The FAS1 domain-containing protein, a bacterial target, posed a problem of mixed chemistry. The site joined a largely hydrophobic helix, dotted with small hydroxyl side chains, to a loop and further helices rich in glutamate and lysine. A binder had to cover the nonpolar surface while compensating the polar groups that it took out of water.

Target sequence: MRKIMTMALAFVLASTVAVQAYAESSEKTIVETAVEAKKFNTLVAAVKAGGLAELLSSDGPFTVFAPTDEAFAALPDGTVETLLKPENKAKLVSILKYHVVPGKVTASQVVKLDEAKTAEGSTVSITTKGDTVMINKSKVVKADIECSNGVIHVIDKVLLPKE

Starting minibinder, 90 residues: SLEMLEMLLKIKPSVVQKNIKEHKKKLKKVKKELKKEKKKKPGDDVKLMIFLNTGRVKRIKKRIKFFKDFLKYSQNPLAFTQYMIYLENN

Here is the predicted structure of the unmutated complex.
Amino acid sequence: MRKIMTMALAFVLASTVAVQAYAESSEKTIVETAVEAKKFNTLVAAVKAGGLAELLSSDGPFTVFAPTDEAFAALPDGTVETLLKPENKAKLVSILKYHVVPGKVTASQVVKLDEAKTAEGSTVSITTKGDTVMINKSKVVKADIECSNGVIHVIDKVLLPKE
Amino acid sequence: SLEMLEMLLKIKPSVVQKNIKEHKKKLKKVKKELKKEKKKKPGDDVKLMIFLNTGRVKRIKKRIKFFKDFLKYSQNPLAFTQYMIYLENN
Repeated sequence: MRKIMTMALAFVLASTVAVQAYAESSEKTIVETAVEAKKFNTLVAAVKAGGLAELLSSDGPFTVFAPTDEAFAALPDGTVETLLKPENKAKLVSILKYHVVPGKVTASQVVKLDEAKTAEGSTVSITTKGDTVMINKSKVVKADIECSNGVIHVIDKVLLPKE
Repeated sequence: SLEMLEMLLKIKPSVVQKNIKEHKKKLKKVKKELKKEKKKKPGDDVKLMIFLNTGRVKRIKKRIKFFKDFLKYSQNPLAFTQYMIYLENN
């Protein structure tokens, strides 16, 4: 009797805390968050051209390493324009999937890993330089942007899978 | 105890009530944007925004319903427990 009452109270308290955390969480998906931030216009254009908006709007959860517009601008001139051509769609999709890790991996979890398998199939390396988390050679400049279907970590360089 | 549960429910409902109000405002805004976008000429950008905002309306409605049900059942400890068990199983 006492054990059952104690378990029921613990369940209700944990459930109430979970409901309040859910109330405070974002209702926006990863794609919606990227569109509204106005700093990921190239990424959004790439997602649209790759036909990945529906996948990245699904339940996931997903971890997305999102390059800024400045990160895309640092690519050699014409690279983005070439990747957006319809004949390069398969390569574009591969690059985009390389930025996606299945599951919700927070910054505190990311730092415990030395690699993560991407939706592309290959891995990214995870290292730390001082207080800064590196995904391959890209620096995480803002972490843990919570979305309804996962998390965004903002990076300063585009991730390119090895050829 | 039941008294502790009632205290916790009374304290916690204010966060949920604020969230419902904010989501209702957001729902109105997104519905207006969706109606406006459906009147525009077709294009890739319009298709994307219709897709995103359609999904967002559904998510916001689902969240509002969830939190309204939470407030409704939280006034009765037995009903609240049954509701929370139902949610965990679905």

All structures and changes in binding described here were predicted by computation, and none was measured. Each candidate was made from, and compared with, the best design so far, called the incumbent.

## Candidate 1: position 84

With leucine in place of Met84, the candidate scored level with the incumbent. Like methionine, leucine lay against target Phe11 and Ser15 from the binder's second helix. It also reached Val12, while binder Lys26 left target Glu27.

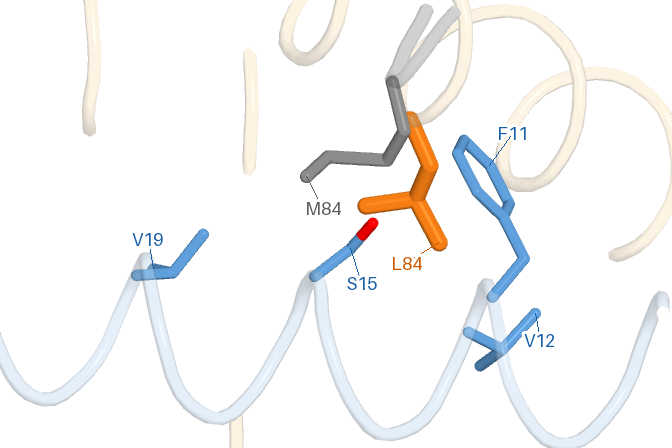
Leucine (orange) in place of Met84 (gray), with target Phe11, Val12, Ser15 and Val19 in blue. Each close-up shows one of several predicted models, with close polar atoms joined by dashes; the discussion ignores those that don't recur across predictions.

## Candidate 2: positions 52 and 70

Tyrosine in place of Leu52, with serine in place of Phe70, scored far below the incumbent. In the second helix, Leu52 had rested on target Val31 and Glu32, and Phe70 on target Val19. No reliable complex was predicted; crowding by tyrosine or lost hydrophobic cover could have been responsible.

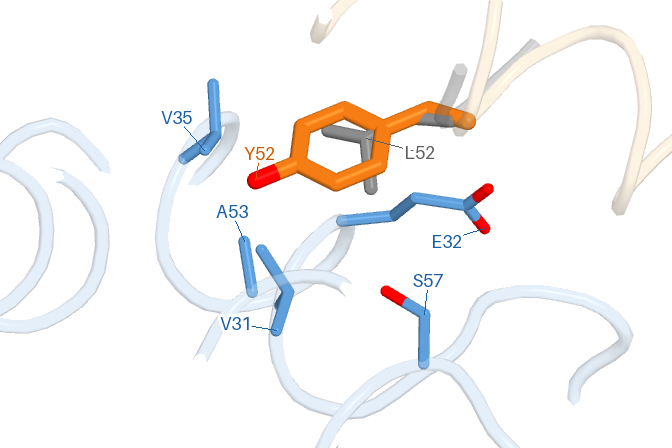
Tyrosine in place of Leu52, near target Val31, Glu32 and Val35.

## Candidate 3: positions 26 and 45

Histidine in place of Lys26 and glutamine in place of Asp45 made a candidate far inferior by the score. Lys26 had touched target Glu27, and Asp45 had formed a salt bridge with target Lys48. Losing complementary charges may have mattered, but the binder's new placement was uncertain.

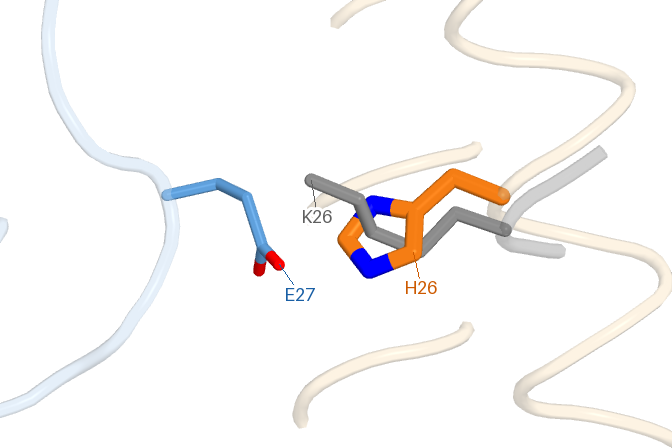
Histidine in place of Lys26, beside target Glu27.

## Candidate 4: position 8

Methionine in place of Leu8 left the score essentially unchanged. Neither hydrophobic side chain kept a consistent contact with the target from this first-helix position.

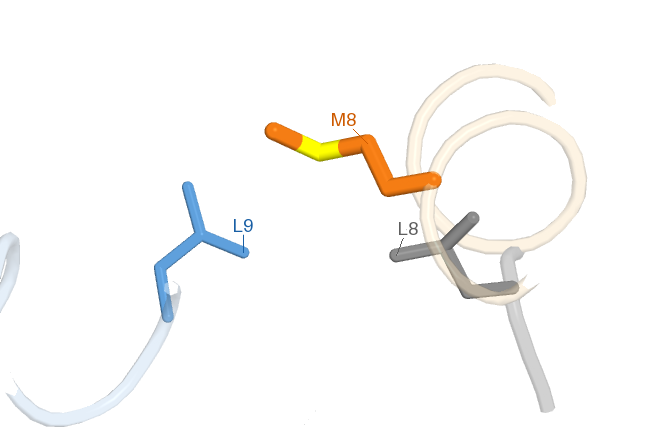
Methionine in place of Leu8 near target Leu9, with the old binder overlaid on the new pose.

## Candidate 5: positions 12 and 51

Arginine in place of Lys12, together with methionine in place of Phe51, roughly tied with the incumbent. Arginine reached target Thr16, where lysine had lacked a stable partner, and methionine met target Ala53 instead of Glu54 and Ser57. Binder Leu5 gained target Leu9, but binder Asn19 lost its hydrogen bond to the target backbone, so gains and losses perhaps cancelled.

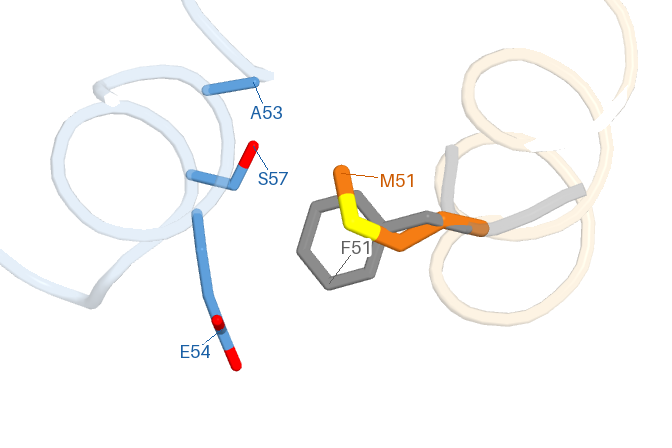
Methionine in place of Phe51, with target Ala53, Glu54 and Ser57.

## Candidate 6: positions 19 and 26

The candidate with methionine in place of Asn19 and serine in place of Lys26 scored below the incumbent. Asn19 had hydrogen-bonded to the backbone of target Ala23, which methionine's side chain could not do, and serine lacked lysine's reach toward target Glu27. Without a dependable model, both explanations remained tentative.

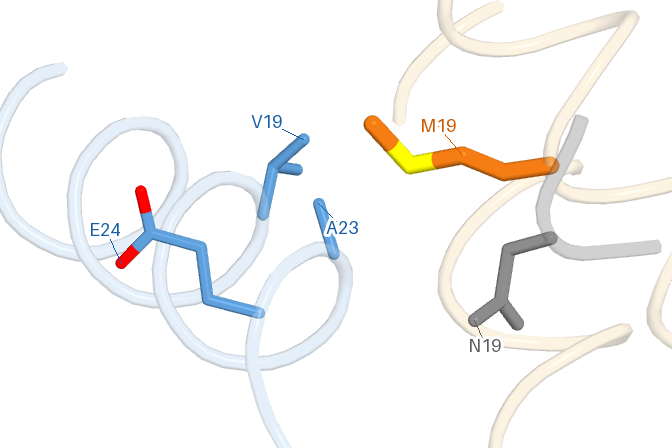
Methionine in place of Asn19, near target Val19, Ala23 and Glu24.

## Candidate 7: positions 59 and 80

Lysine in place of Arg59 and isoleucine in place of Phe80 proved far inferior by the score. Arg59 had engaged both target Glu32 and the backbone of Glu27, while Phe80 had covered target Val12. Lysine's amine may have been unable to replace the broader guanidinium, although the complex was unresolved and neither edit was tested alone.

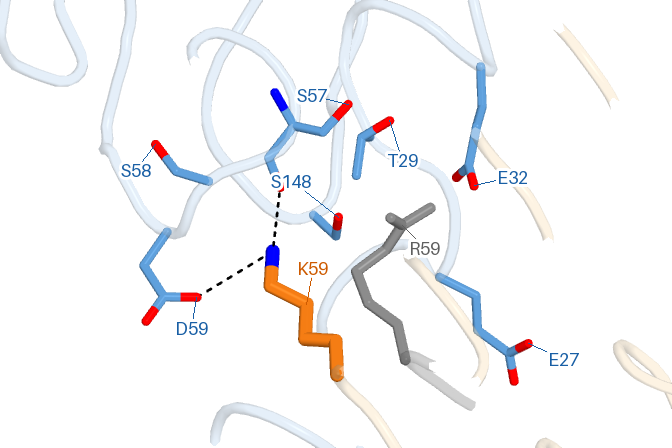
Lysine in place of Arg59, with target Glu27, Thr29 and Glu32.

## Candidate 8: positions 48 and 63

With methionine in place of Leu48 and tyrosine in place of Arg63, the score fell far below the incumbent's. Leu48 had leaned on target Lys48, and Arg63 had hydrogen-bonded to the target backbone at Tyr22, Ser25 and Ser26. Tyrosine probably could not sustain that network, though no trustworthy pose emerged.

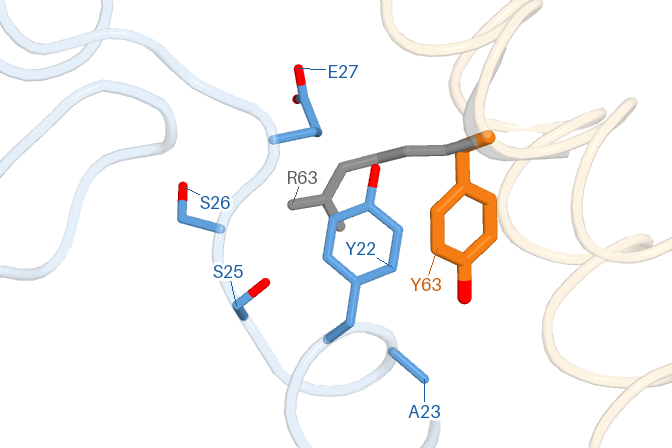
Tyrosine in place of Arg63, overlaid on the earlier pose near target Tyr22, Ser25 and Ser26.

## Candidate 9: position 12

Glutamine in place of Lys12 scored above the incumbent and was carried forward. Where lysine had held no lasting contact, glutamine hydrogen-bonded to target Ser15 and Thr16, its neutral amide apparently suiting hydroxyls in nonpolar surroundings. Along the first helix, binder Leu5 and His23 gained target Ala8 and Ala23, respectively, and binder Asn19 switched its hydrogen bond to target Gln20.

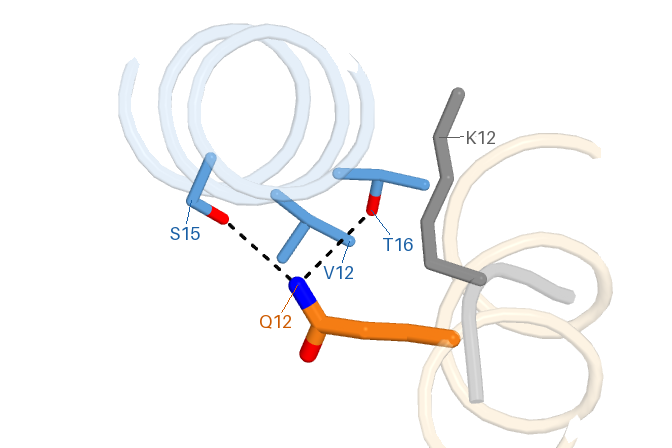
Glutamine in place of Lys12 near target Val12, Ser15 and Thr16, with the old binder overlaid on the new pose.

## Candidate 10: positions 5 and 26

Glutamate in place of Leu5 and threonine in place of Lys26 scored on a par with the incumbent. Glutamate gave up leucine's contacts with target Met5, Ala8 and Val12, and threonine only grazed target Glu27. Gains elsewhere, including binder Phe66 against target Val19, may have compensated.

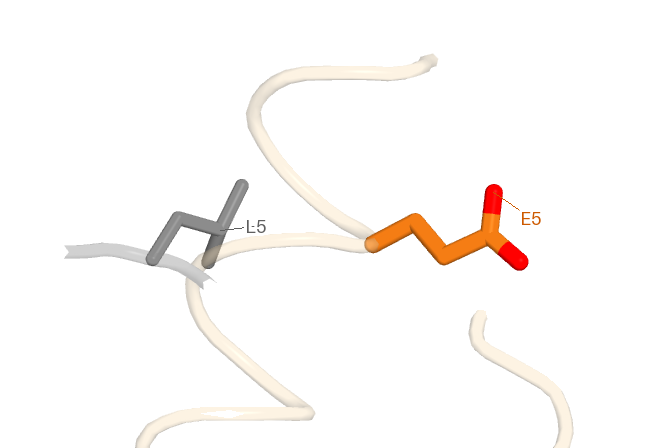
Glutamate in place of Leu5, with the old binder overlaid on the new pose and no target residue close enough to draw.

## Candidate 11: positions 44 and 70

Tyrosine in place of Asp44, combined with glycine in place of Phe70, was far inferior by the score. Asp44 had merely brushed target Lys48, whereas Phe70 had covered target Ser15 and Val19. Glycine, which removes the ring and tends to destabilize helices, was the likelier cause, but the binder could not be placed reliably.

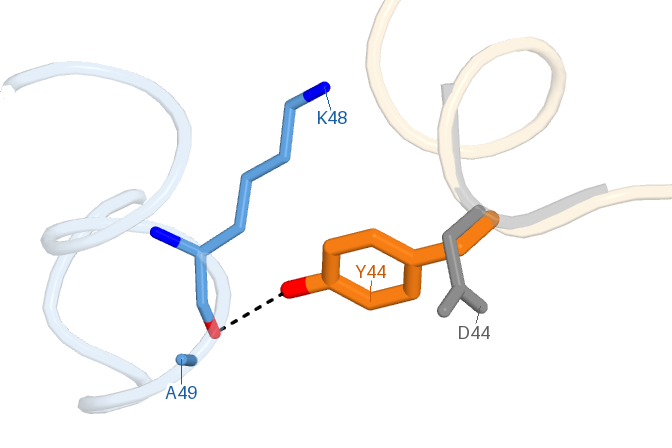
Tyrosine in place of Asp44, near target Lys48 and Ala49.

## Candidate 12: positions 8 and 51

Asparagine in place of Leu8 and isoleucine in place of Phe51 put the candidate far below the incumbent. Leu8 had by now settled against target Leu9, and Phe51 spanned target Ala53, Glu54 and Ser57. A polar amide facing leucine, or the missing ring, might explain the fall; the new arrangement was uncertain.

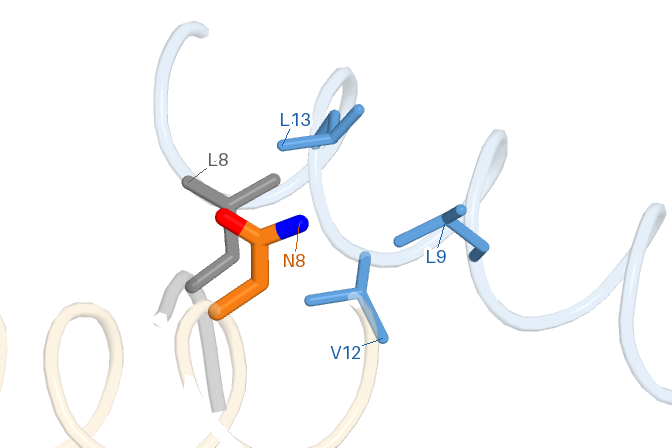
Asparagine in place of Leu8, with target Leu9, Val12 and Leu13.

## Candidate 13: position 4

Leucine in place of Met4 made no appreciable difference to the score. Both side chains lay against target Leu9, apparently supplying equivalent hydrophobic cover.

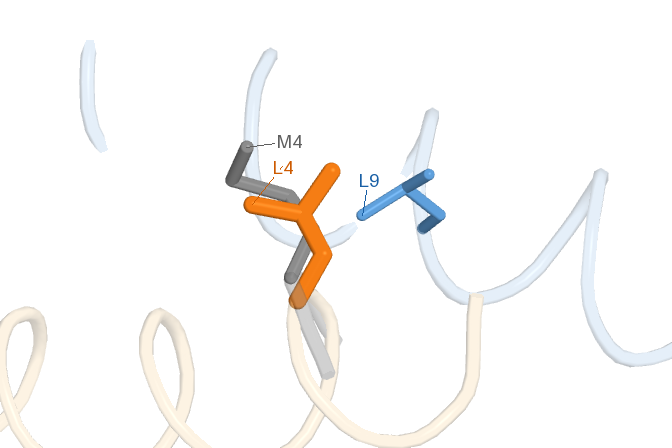
Leucine in place of Met4, beside target Leu9.

## Candidate 14: positions 76 and 77

Arginine in place of Asn76 and serine in place of Pro77 were together superior by the score, and both were kept. Neither second-helix position steadily touched the target before or after, so direct contacts did not explain the gain. Binder Tyr73 took over target Phe11 from binder Phe80, possibly reflecting a backbone adjustment.

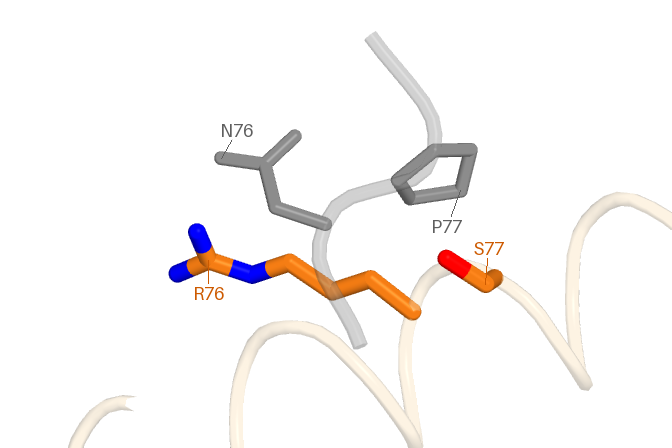
Arginine in place of Asn76 and serine in place of Pro77, with no target residue close enough to draw.

## Candidate 15: position 70

Leucine in place of Phe70 scored far below the incumbent. It retained target Val19 but lost Ser15. Elsewhere, binder Gln12 lost a hydrogen bond to the target backbone, and binder Val15 and Tyr73 left target Gln20 and Phe11. The broad ring therefore seemed to help seat both helices.

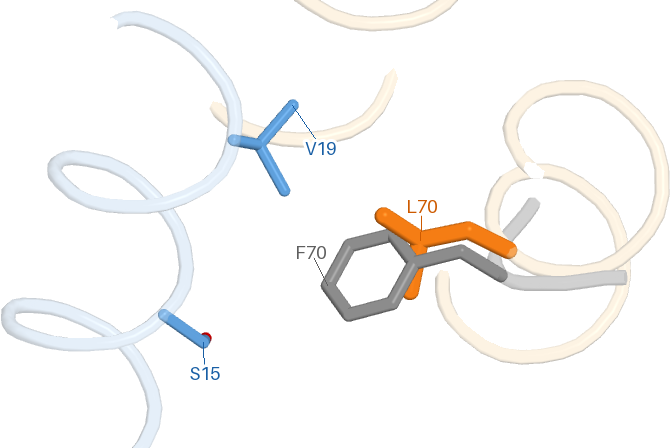
Leucine in place of Phe70, with target Ser15 and Val19.

## Candidate 16: positions 4 and 13

With leucine in place of Met4 and valine in place of Pro13, the candidate scored above the incumbent and succeeded it. Position 4 still met target Leu9 and position 13 still had no regular partner, but binder Val15 gained target Thr16. Since the leucine edit had been neutral in an earlier background, removing a helix-disrupting proline was the more plausible cause.

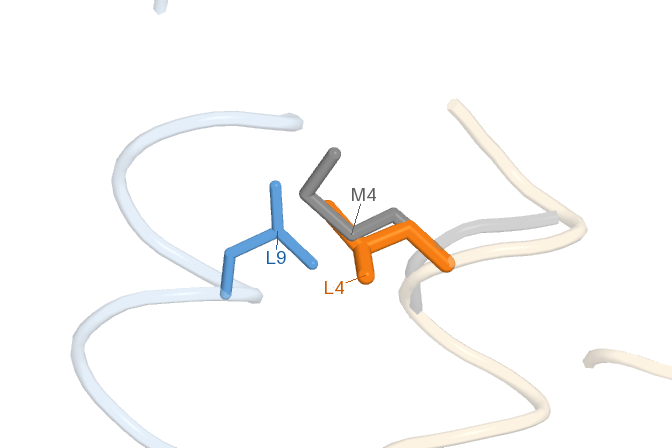
Leucine in place of Met4, next to target Leu9.

## Candidate 17: positions 45 and 48

Phenylalanine in place of Asp45 and tyrosine in place of Leu48 gave a far inferior score. The salt bridge to target Lys48 gave way to a glancing contact, and tyrosine met target Val31 and Ala53 rather than Lys48. The new packing apparently could not repay leaving that lysine unpaired.

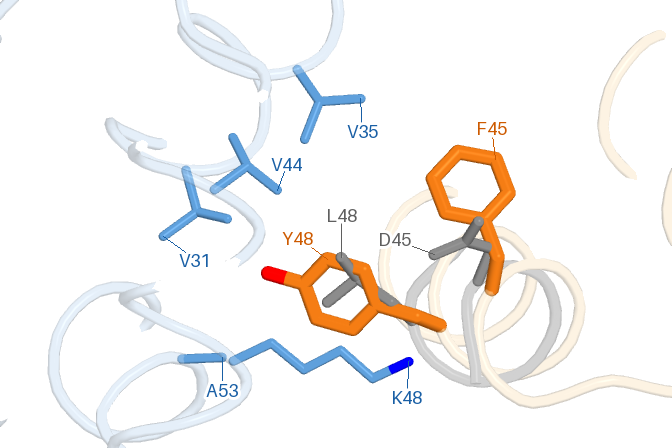
Phenylalanine in place of Asp45 and tyrosine in place of Leu48, near target Val31, Lys48 and Ala53.

## Candidate 18: positions 12 and 13

Lysine in place of Gln12 and proline in place of Val13, both reversions, scored far below the incumbent. Lysine touched target Thr16 but lacked glutamine's hydrogen bonds to Ser15, Thr16 and the Val12 backbone. Position 13 remained unengaged, while binder Val15, Asn19 and His23 each lost a contact, suggesting a less well seated first helix.

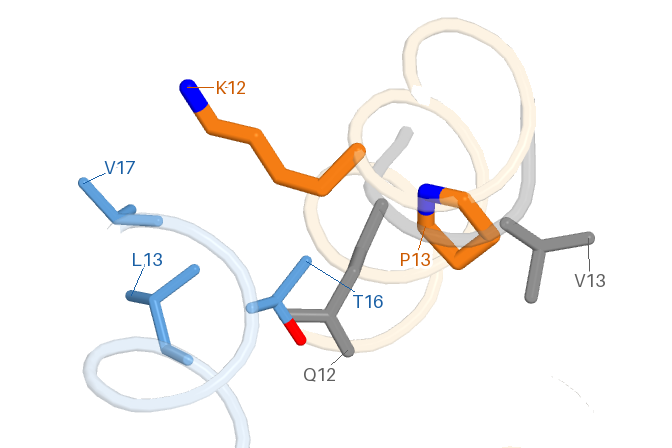
Lysine in place of Gln12 and proline in place of Val13 near target Leu13, Thr16 and Val17, with the old binder overlaid on the new pose.

## What the predictions favored

Candidate 16 was the best design and scored far above the start, with a confidently predicted interface. It carried the new residues Leu4, Gln12, Val13, Arg76 and Ser77.

Final sequence: SLELLEMLLKIQVSVVQKNIKEHKKKLKKVKKELKKEKKKKPGDDVKLMIFLNTGRVKRIKKRIKFFKDFLKYSQRSLAFTQYMIYLENN

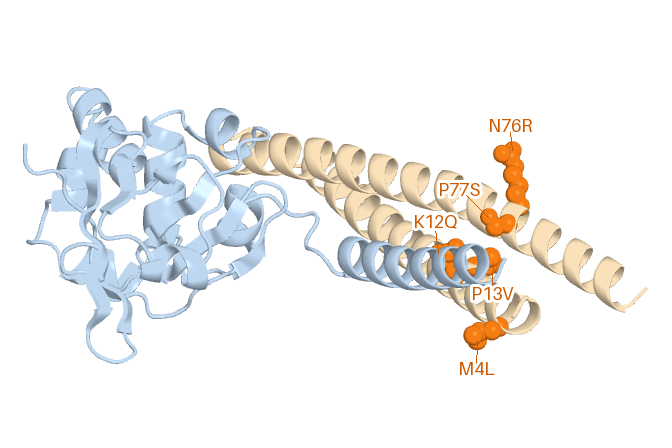
The final complex, with the target pale blue, the binder pale orange and the side chains that differ from the start as orange spheres.

Along the target's hydrophobic helix, the predictions favored a neutral amide at binder position 12, facing target Ser15 and Thr16, and phenylalanine at position 70, over target Ser15 and Val19. Single edits supported both preferences. Leucine or methionine suited binder positions 4 and 8 near target Leu9, and designs without proline at 13 and 77 were favored, although those edits came paired with others.

On the charged surface, the evidence came only from paired edits and modelled contacts. It favored binder Arg63 against the target backbone at Tyr22, Ser25 and Ser26, binder Arg59 against target Glu27 and Glu32, and binder Asp45 opposite target Lys48, with nonpolar support from binder Leu48, Phe51 and Leu52. The predictions argued against shrinking binder Phe70, returning lysine to position 12, or giving up these charged partners for aromatic bulk.